Designing a nanobody against an Algoriphagus CheY-like receiver domain

A leucine stands out from one helix of this target, offering a hydrophobic knob beside the edge of a beta sheet. The protein is a CheY chemotaxis protein or CheY-like receiver domain from Algoriphagus, and the binder is a 119-residue nanobody. All structures here are computed rather than measured, as is every verdict on whether a change strengthens binding, weakens it or leaves it alone.

Target sequence: MQILLIEDDLLEQARFSQTLALLHFEIIIIHAEDGQEALDILTTAKTLPNLILLDLNMPRLNGIEFLKKIRTMPNLKLIPVVVFSTSTNLSDINSCYELGIASFIQKPFDHKLYKETVKSLINYWSIRTLHTITPK

Starting nanobody: QVQLVESGGGLVQPGGSLRLSCAASGFTFSDYIMYWVRQAPGKGPEWLSHMKPDADSKKYTDSVKGRFTISRDNAKNTLYLQMNSLKPDDTAVYYCVAHKLGINSKLYWGQGTQVTVSS

Computed backbone of the complex, before any changes:
Amino acid sequence: MQILLIEDDLLEQARFSQTLALLHFEIIIIHAEDGQEALDILTTAKTLPNLILLDLNMPRLNGIEFLKKIRTMPNLKLIPVVVFSTSTNLSDINSCYELGIASFIQKPFDHKLYKETVKSLINYWSIRTLHTITPK
Amino acid sequence: QVQLVESGGGLVQPGGSLRLSCAASGFTFSDYIMYWVRQAPGKGPEWLSHMKPDADSKKYTDSVKGRFTISRDNAKNTLYLQMNSLKPDDTAVYYCVAHKLGINSKLYWGQGTQVTVSS
């Protein structure tokens, strides 16, 4: 399974990678620091990710602008997006759901809860039959 | 083969200074984000500082800001942590961590070096 993690905070990127290692998950993580880098990866990749994890705590609106762009692109618009963010901004939550995200998950501060949340997220998406190989 | 080897730890009195080094091999050092992480006995890891390959993107946690300075020498494949004004609470094993961003990123840990600050 391949996950595109869009997260501008390098500490949060390392935290996610370390959590997967502690859980012994063999997940390919592709990192992007912003929506533009994520678009560049998606438009040049030989293989598309099965899931996009999007943090909204980036330089303002880059995550929402990213969502808007991929939803207009036939080969990318079907990739499931899960927002994984510390944000509790109701306007952002509503905008993300209007743009067809699969889920909005608030990122826990507590280390144990964070690990359990990541475990649940990976287990759920690993048993899904959703894939990005939708030829059009 | 990826290796990260920390050195420069030891026993020091409060208010003292130490400089940690991390020698890296087995990967293109200049492509990696480098981190210093410490773990005190019975505590979880604390991510202290990191810097991007370009050496100008340095970040610090509040507990060490102003006292610790991260630096790297891409020509020598070496990461450094200058630790000043050391406190007993700084006692821990200090780890060097390497993380490559982008496609198929991996995270590598060193073996650690012990720092003990004792009055």
């Amino acid at each position: 399974m391949q996950i595109l993690l869009i997260e501008d905070d390098l500490l949060e990127q390392a935290r996610f990678s370390q959590t997967l290692a502690l859980l012994h998950f063999e997940i390919i993580i592709i990192h992007a620091e912003d929506g533009q880098e994520a678009l560049d990866i998606l438009t040049t990749a030989k293989t598309l990710p099965n899931l996009i994890l999007l943090d909204l705590n980036m330089p303002r609106l880059n995550g929402i602008e990213f969502l808007k762009k991929i939803r207009t692109m036939p080969n990318l618009k079907l990739i499931p997006v899960v927002v994984f963010s510390t944000s509790t901004n109701l306007s952002d939550i509503n905008s993300c759901y209007e743009l067809g995200i699969a889920s909005f998950i608030q990122k826990p501060f507590d280390h144990k809860l964070y690990k359990e949340t990541v475990k649940s997220l990976i287990n759920y998406w690993s048993i899904r039959t959703l894939h990005t190989i939708t030829p059009k | 083969q990826v290796q990260l080897v920390e050195s420069g730890g030891g026993l020091v009195q409060p208010g003292g200074s130490l400089r940690l080094s991390c020698a890296a091999s087995g990967f293109t050092f200049s492509d990696y984000i480098m981190y210093w992480v410490r773990q005190a006995p019975g505590k979880g890891p604390e991510w202290l500082s990191h810097m991007k390959p370009d050496a100008d993107s340095k970040k610090y946690t509040d507990s060490v800001k102003g006292r610790f300075t991260i630096s790297r020498d891409n020509a020598k494949n070496t990461l450094y942590l200058q630790m000043n004004s050391l406190k007993p609470d700084d006692t821990a094993v200090y780890y060097c961590v390497a993380h490559k961003l982008g496609i198929n990123s991996k995270l590598y840990w060193g073996q650690g070096t012990q720092v003990t600050v004792s009055s």

Numbering runs sequentially along each chain and follows no antibody scheme. The leucine is target L10, and the starting binder surrounds it with I33 from CDR1 and H50 and K52 from CDR2. Binder Y35 hydrogen bonds to its backbone, while K52 also forms a salt bridge with target E33. The binder's framework tryptophans, W47 and W109, lie along the same helix, and CDR3 reaches from that helix to target H31 on the neighbouring strand. Each design is made from the current lead and compared with it, beginning with this sequence.

H50M+N104D is predicted to destabilize the complex severely. In the current lead, binder H50 rests against target L10, and N104 in CDR3 only grazes target I28 and I29. The variant cannot be placed reliably, so its contacts are unknown. Methionine may fit poorly beside the leucine, or aspartate may bring an unwelcome charge near the isoleucines.

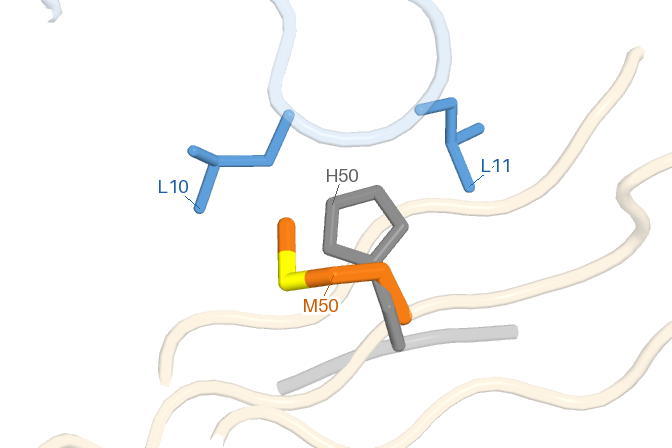
Binder change H50M beside target L10 and L11, with the old side chain in gray, the new one in orange and target residues in blue. The close-ups each come from a single predicted structure, whose polar contacts are dashed; the discussion ignores those that don't recur across predictions.

With Y35R+N104T, predicted binding is much weaker. Binder Y35 normally lays its ring against target A14 while bonding to the L10 backbone. Arginine can donate hydrogen bonds too, but it puts a flexible, charged chain on a largely nonpolar patch. That is a plausible cause, though there is no trustworthy model of this complex and the CDR3 threonine may contribute.

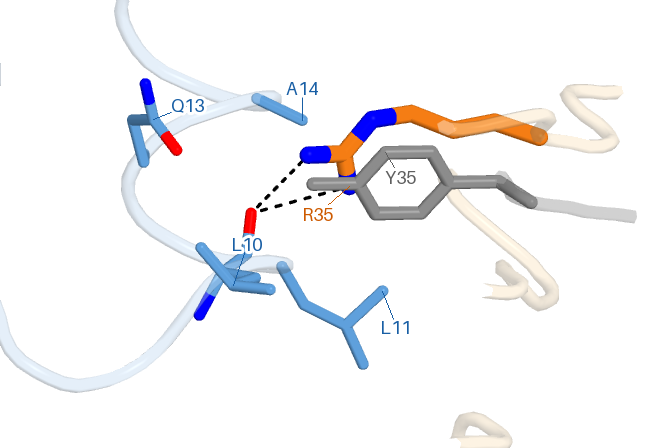
Binder change Y35R with target L10, L11, Q13 and A14.

L101D+S105G comes out far behind in the prediction. Both CDR3 positions meet target H31 in the current lead, L101 through packing and S105 through a hydrogen bond. Aspartate replaces a greasy surface with a charge, and glycine removes a hydroxyl and loosens the backbone. Either could unsettle the loop, and no dependable binding geometry emerges.

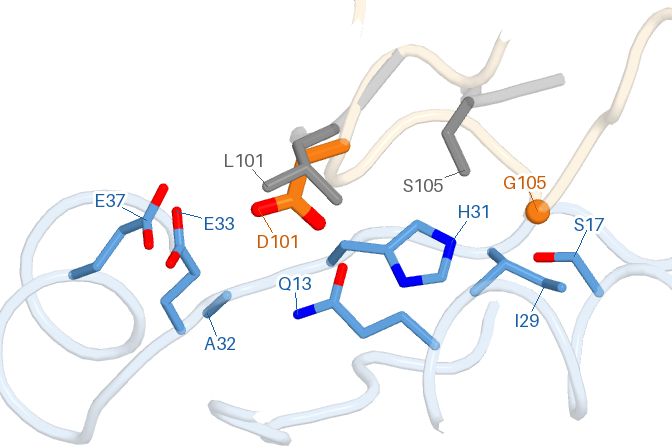
Binder changes S105G and L101D near target I29, H31 and E33, with the variant laid onto the earlier design's pose.

Predicted binding also falls sharply for L101A+I103T. Alanine shortens the binder side chain that leans on target H31, while threonine makes position 103 more polar where it brushes target I29 and I30. A loss of hydrophobic surface from CDR3 may be responsible, but the variant's placement is too uncertain to check.

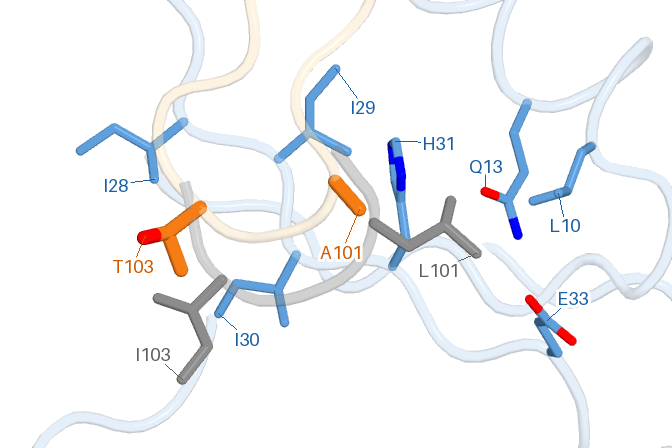
Binder changes I103T and L101A by target I28, I29, I30 and H31.

I33Y+K52I is expected to destabilize the complex greatly. Both original binder residues touch target L10, and K52 pairs with target E33. Isoleucine cannot make that salt bridge, and tyrosine at 33 needs more room beside the leucine. Both explanations rest on chemistry alone, since the prediction settles on no clear arrangement.

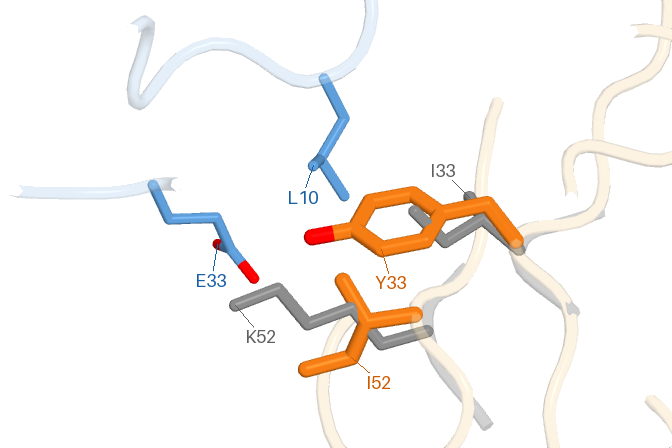
Binder changes I33Y and K52I with target L10 and E33, the variant superimposed on the earlier design's pose.

S105G+L107A lands far behind the current lead in the prediction. Binder L107 in CDR3 covers target A14 and S17 on the helix, and S105 bonds to target H31 on the strand. Trimming both could take support from each side of the loop, although the new contacts cannot be modelled with confidence.

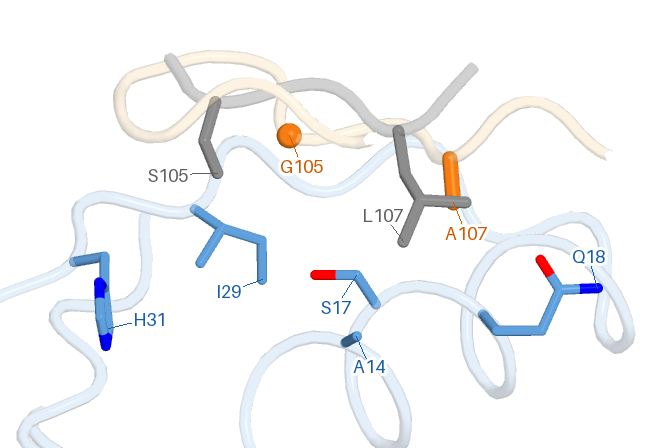
Binder changes S105G and L107A with target A14, S17, Q18 and H31.

H50G+H99R is predicted to stabilize the complex and becomes the current lead. Binder H99 in CDR3 sits against target Q13 and S17 and hydrogen bonds to S17. The longer arginine instead bonds to both Q13 and H31 and lies against H31, linking helix to strand. Glycine at 50 gives up most of the contact with target L10, but binder Y35 now packs against L10, W47 reaches target Q18, and K59 meets target L11. The bond from binder S105 to H31 goes, as does the contact of L107 with target A14. Arginine's reach and the space opened by glycine are both reasonable explanations, and this design cannot separate them.

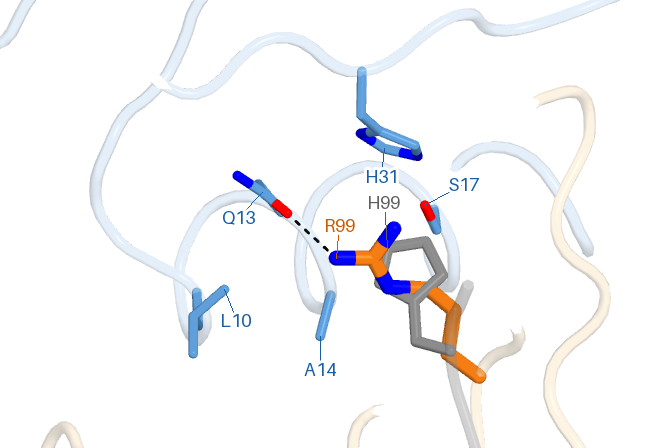
Binder change H99R among target Q13, A14, S17 and H31.

For R99L+I103V, predicted binding is weaker. Leucine cannot reproduce the arginine's hydrogen bonds to target Q13 and H31, and it finds no lasting contact of its own. The smaller valine at binder 103 meets target I28 in place of I30, and binder W109 loses its bond to target Q18. This suggests that the polar link at 99 matters, though valine may share the blame.

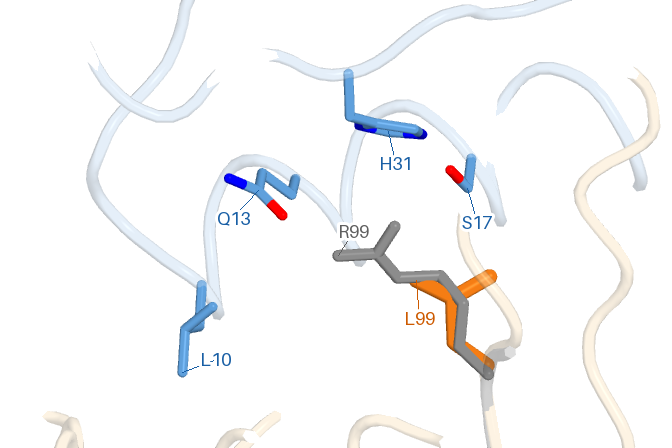
Binder change R99L with target L10, Q13, S17 and H31.

Y35F+K52Y+L107S brings a large predicted loss of binding. Binder F35 keeps the ring contacts with target L10, L11 and A14 but lacks the hydroxyl that bonds to the L10 backbone. Y52 still touches L10, with a hydrogen bond to target E33 replacing the salt bridge. S107 leaves target S17 and only skims Q18. Binder R99 also loses its hold on target Q13 and H31, so several modest losses may be adding up across the interface.

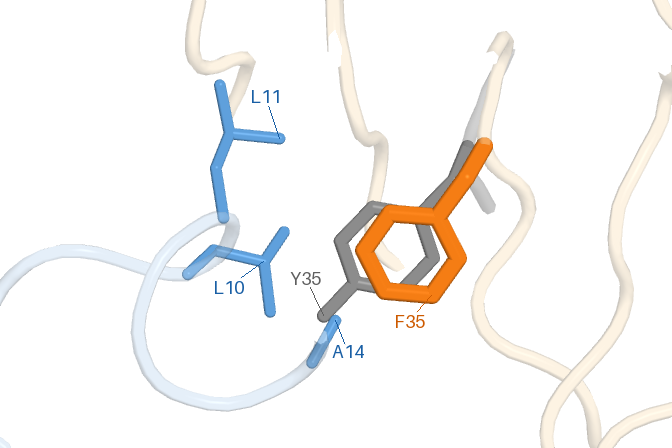
Binder change Y35F against target L10, L11 and A14.

G102E+N104S comes out ahead in the prediction, and both changes are carried forward. Binder G102 hardly reaches target H31, whereas E102 makes a backbone-to-backbone hydrogen bond with it. S104 keeps the asparagine's backbone bond to target I29, drops its packing against I28 and adds a hydrogen bond to H31. CDR3 now pairs with the target strand somewhat as another strand would, perhaps helped by replacing a flexible glycine. That appears to outweigh the lost contacts of binder I33 with target L10 and binder W109 with target Q18.

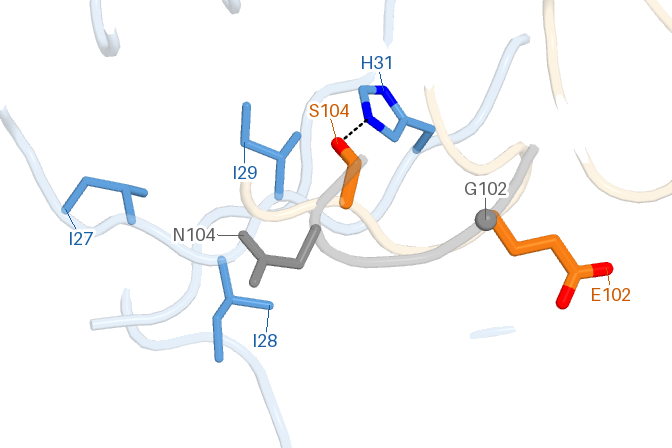
Binder changes N104S and G102E along target I27, I28, I29 and H31.

Y35F+S57H+L107R is predicted to destabilize the complex badly. It removes the binder hydroxyl that bonds to the target L10 backbone, enlarges a CDR2 residue at the fringe of L10, and puts a charge where L107 covers target S17 and Q18. Positions 35 and 107 have more contact to lose, but without a reliable structure the cause remains open.

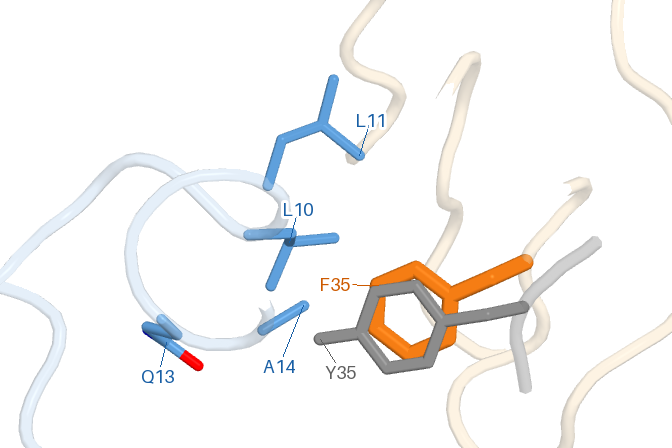
Binder change Y35F with target L10, L11, Q13 and A14.

Much weaker binding is also predicted for Y35R+K52Y+L107Y. The binder gives up its aromatic ring over target L10, L11 and A14 and its positive charge next to target E33, while a bulkier residue must fit by target S17 and Q18. No convincing docked arrangement results, possibly because so much of the surface facing the helix changes at once.

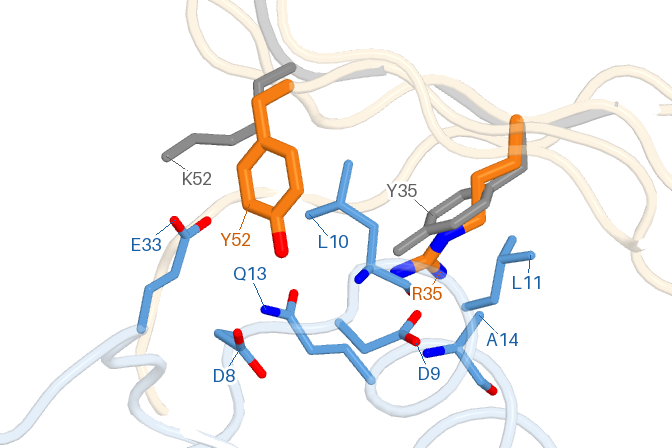
Binder changes Y35R and K52Y near target L10, L11, A14 and E33, with the variant overlaid on the earlier design's pose.

L101V+S104M comes out behind in the prediction. Binder L101 is by now only in light contact with target H31, and valine makes no consistent contact. M104 packs against target Q13, I29 and H31 and forms a hydrogen bond involving backbone with S17, but the serine's bonds to I29 and H31 disappear. Binder R99 lets go of H31 too, and K52 no longer packs against target E33. New contacts elsewhere, including binder P45 with target H111 and binder W47 with target R15, suggest that the nanobody shifts to accommodate methionine at the expense of the strand pairing.

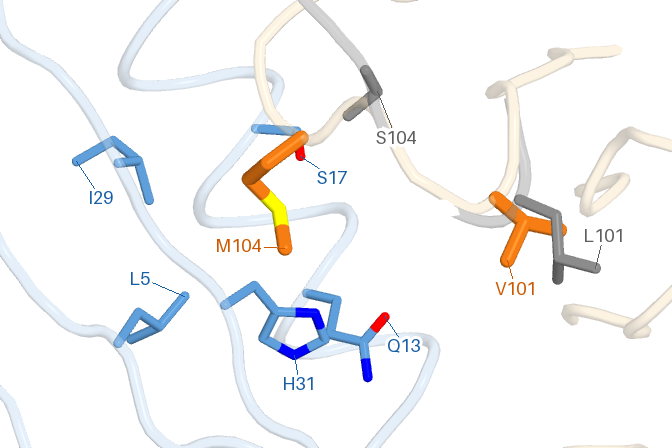
Binder changes S104M and L101V with target Q13, S17, I29 and H31, the old binder laid onto the new pose.

With R99F+E102G+S104G, the complex is predicted to be far less stable. Binder F99 rests on target S17 and makes none of the arginine's bonds to Q13 and H31. The glycines at 102 and 104 merely brush target I29 and I28, respectively, and the backbone pairing is gone. Binder L101 and W109 regain packing with target H31 and Q18, which seems a poor exchange for the hydrogen bond network.

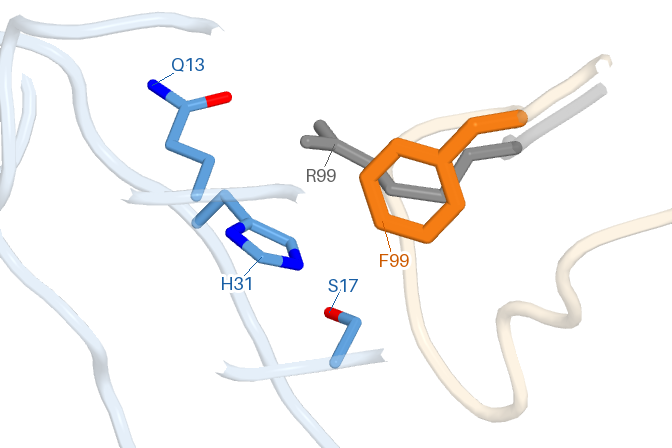
Binder change R99F with target Q13, S17 and H31.

Predicted binding is stronger with I33V+S57Y+E102D, which takes over as the current lead. Binder positions 33 and 57 stay at the margin of target L10, and D102 makes the same backbone bond to target H31 as E102. The contacts do not explain the gain, and it cannot be assigned to any one change.

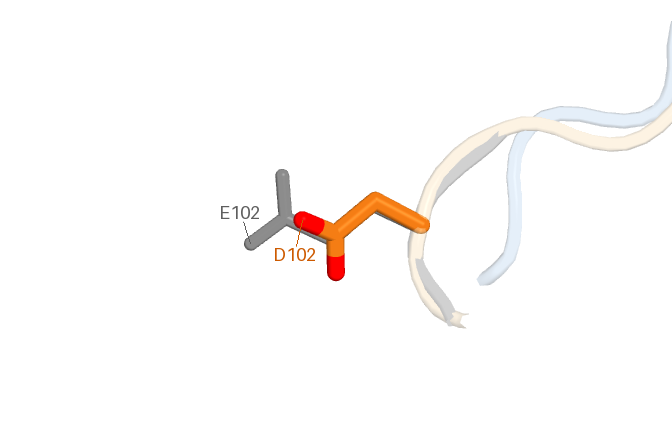
Binder change E102D, with no target residue close enough to be drawn.

Y35V+S104G+L107I falls far behind in the prediction. Binder V35 loses the bond to the target L10 backbone and scarcely reaches L11 and A14. G104 retains the backbone pairing with target I29 but loses the bond to H31, and I107 covers target A14 and Q18 instead of S17 and Q18. Added packing from binder V33, W47 and R99 apparently cannot make up for the missing ring and hydroxyls.

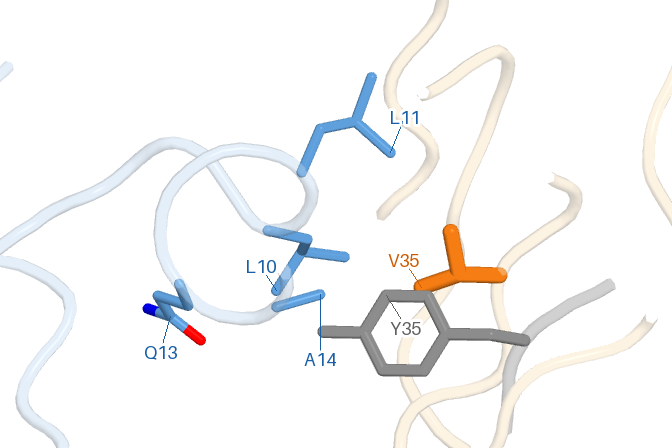
Binder change Y35V beside target L10, L11, Q13 and A14.

Y57K+L107K is predicted to weaken binding greatly. Binder K57 remains peripheral, just grazing target L10 and E33. K107 gains a hydrogen bond to target S17 but gives up the leucine's packing against S17 and Q18, and binder S104 loses its bond to target H31. The larger contact change is at 107, which makes it the likelier cause, though removing Y57 may also matter.

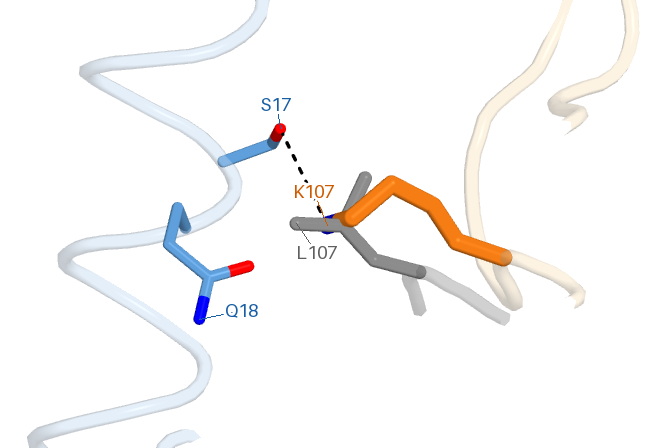
Binder change L107K with target S17 and Q18.

The best design overall carries I33V+H50G+S57Y+H99R+G102D+N104S relative to the starting nanobody. Its predicted binding is much stronger than at the start, and its interface is modelled with confidence.

Its sequence: QVQLVESGGGLVQPGGSLRLSCAASGFTFSDYVMYWVRQAPGKGPEWLSGMKPDADYKKYTDSVKGRFTISRDNAKNTLYLQMNSLKPDDTAVYYCVARKLDISSKLYWGQGTQVTVSS

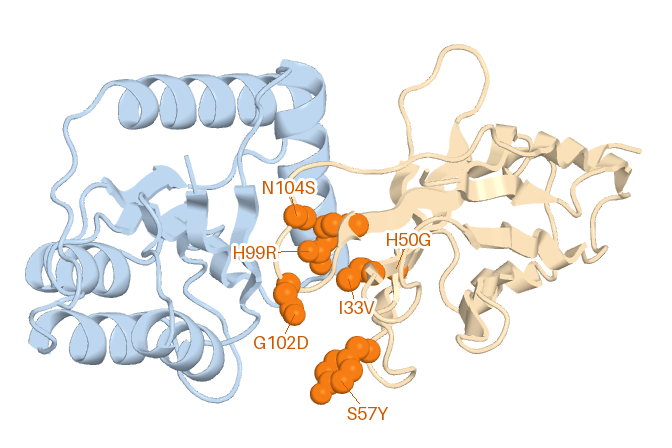
The whole final complex, with the target in pale blue, the binder in pale orange and side chains that differ from the start as orange spheres.

On the target helix, the predictions favor hydrophobic cover with well-placed polar groups. Binder Y35 supplies a ring over target L10, L11 and A14 and a hydroxyl for the L10 backbone. Binder W47 covers target A14 and Q18, and L107 covers S17 and Q18. Lysines suit the acidic rim, with binder K52 paired to target E33 and K59 to target D9. Position 50 can do without a side chain, at least alongside R99.

On the target strand, the predictions favor hydrogen bonding from CDR3. That means a long donor, arginine, at binder 99 to join target Q13 and H31, a backbone bond to H31 from aspartate or glutamate at 102, and a small serine at 104 that bonds to both I29 and H31. Between them, binder I103 provides a nonpolar partner for target I30.

Every design combines changes, so these preferences are inferences. With that caution, the predictions argue against replacing binder Y35, K52 or L107, putting a hydrophobic residue at 99, or using glycine or methionine at 104. Extra packing elsewhere is unlikely to pay if it costs the hydrogen bonds around target H31.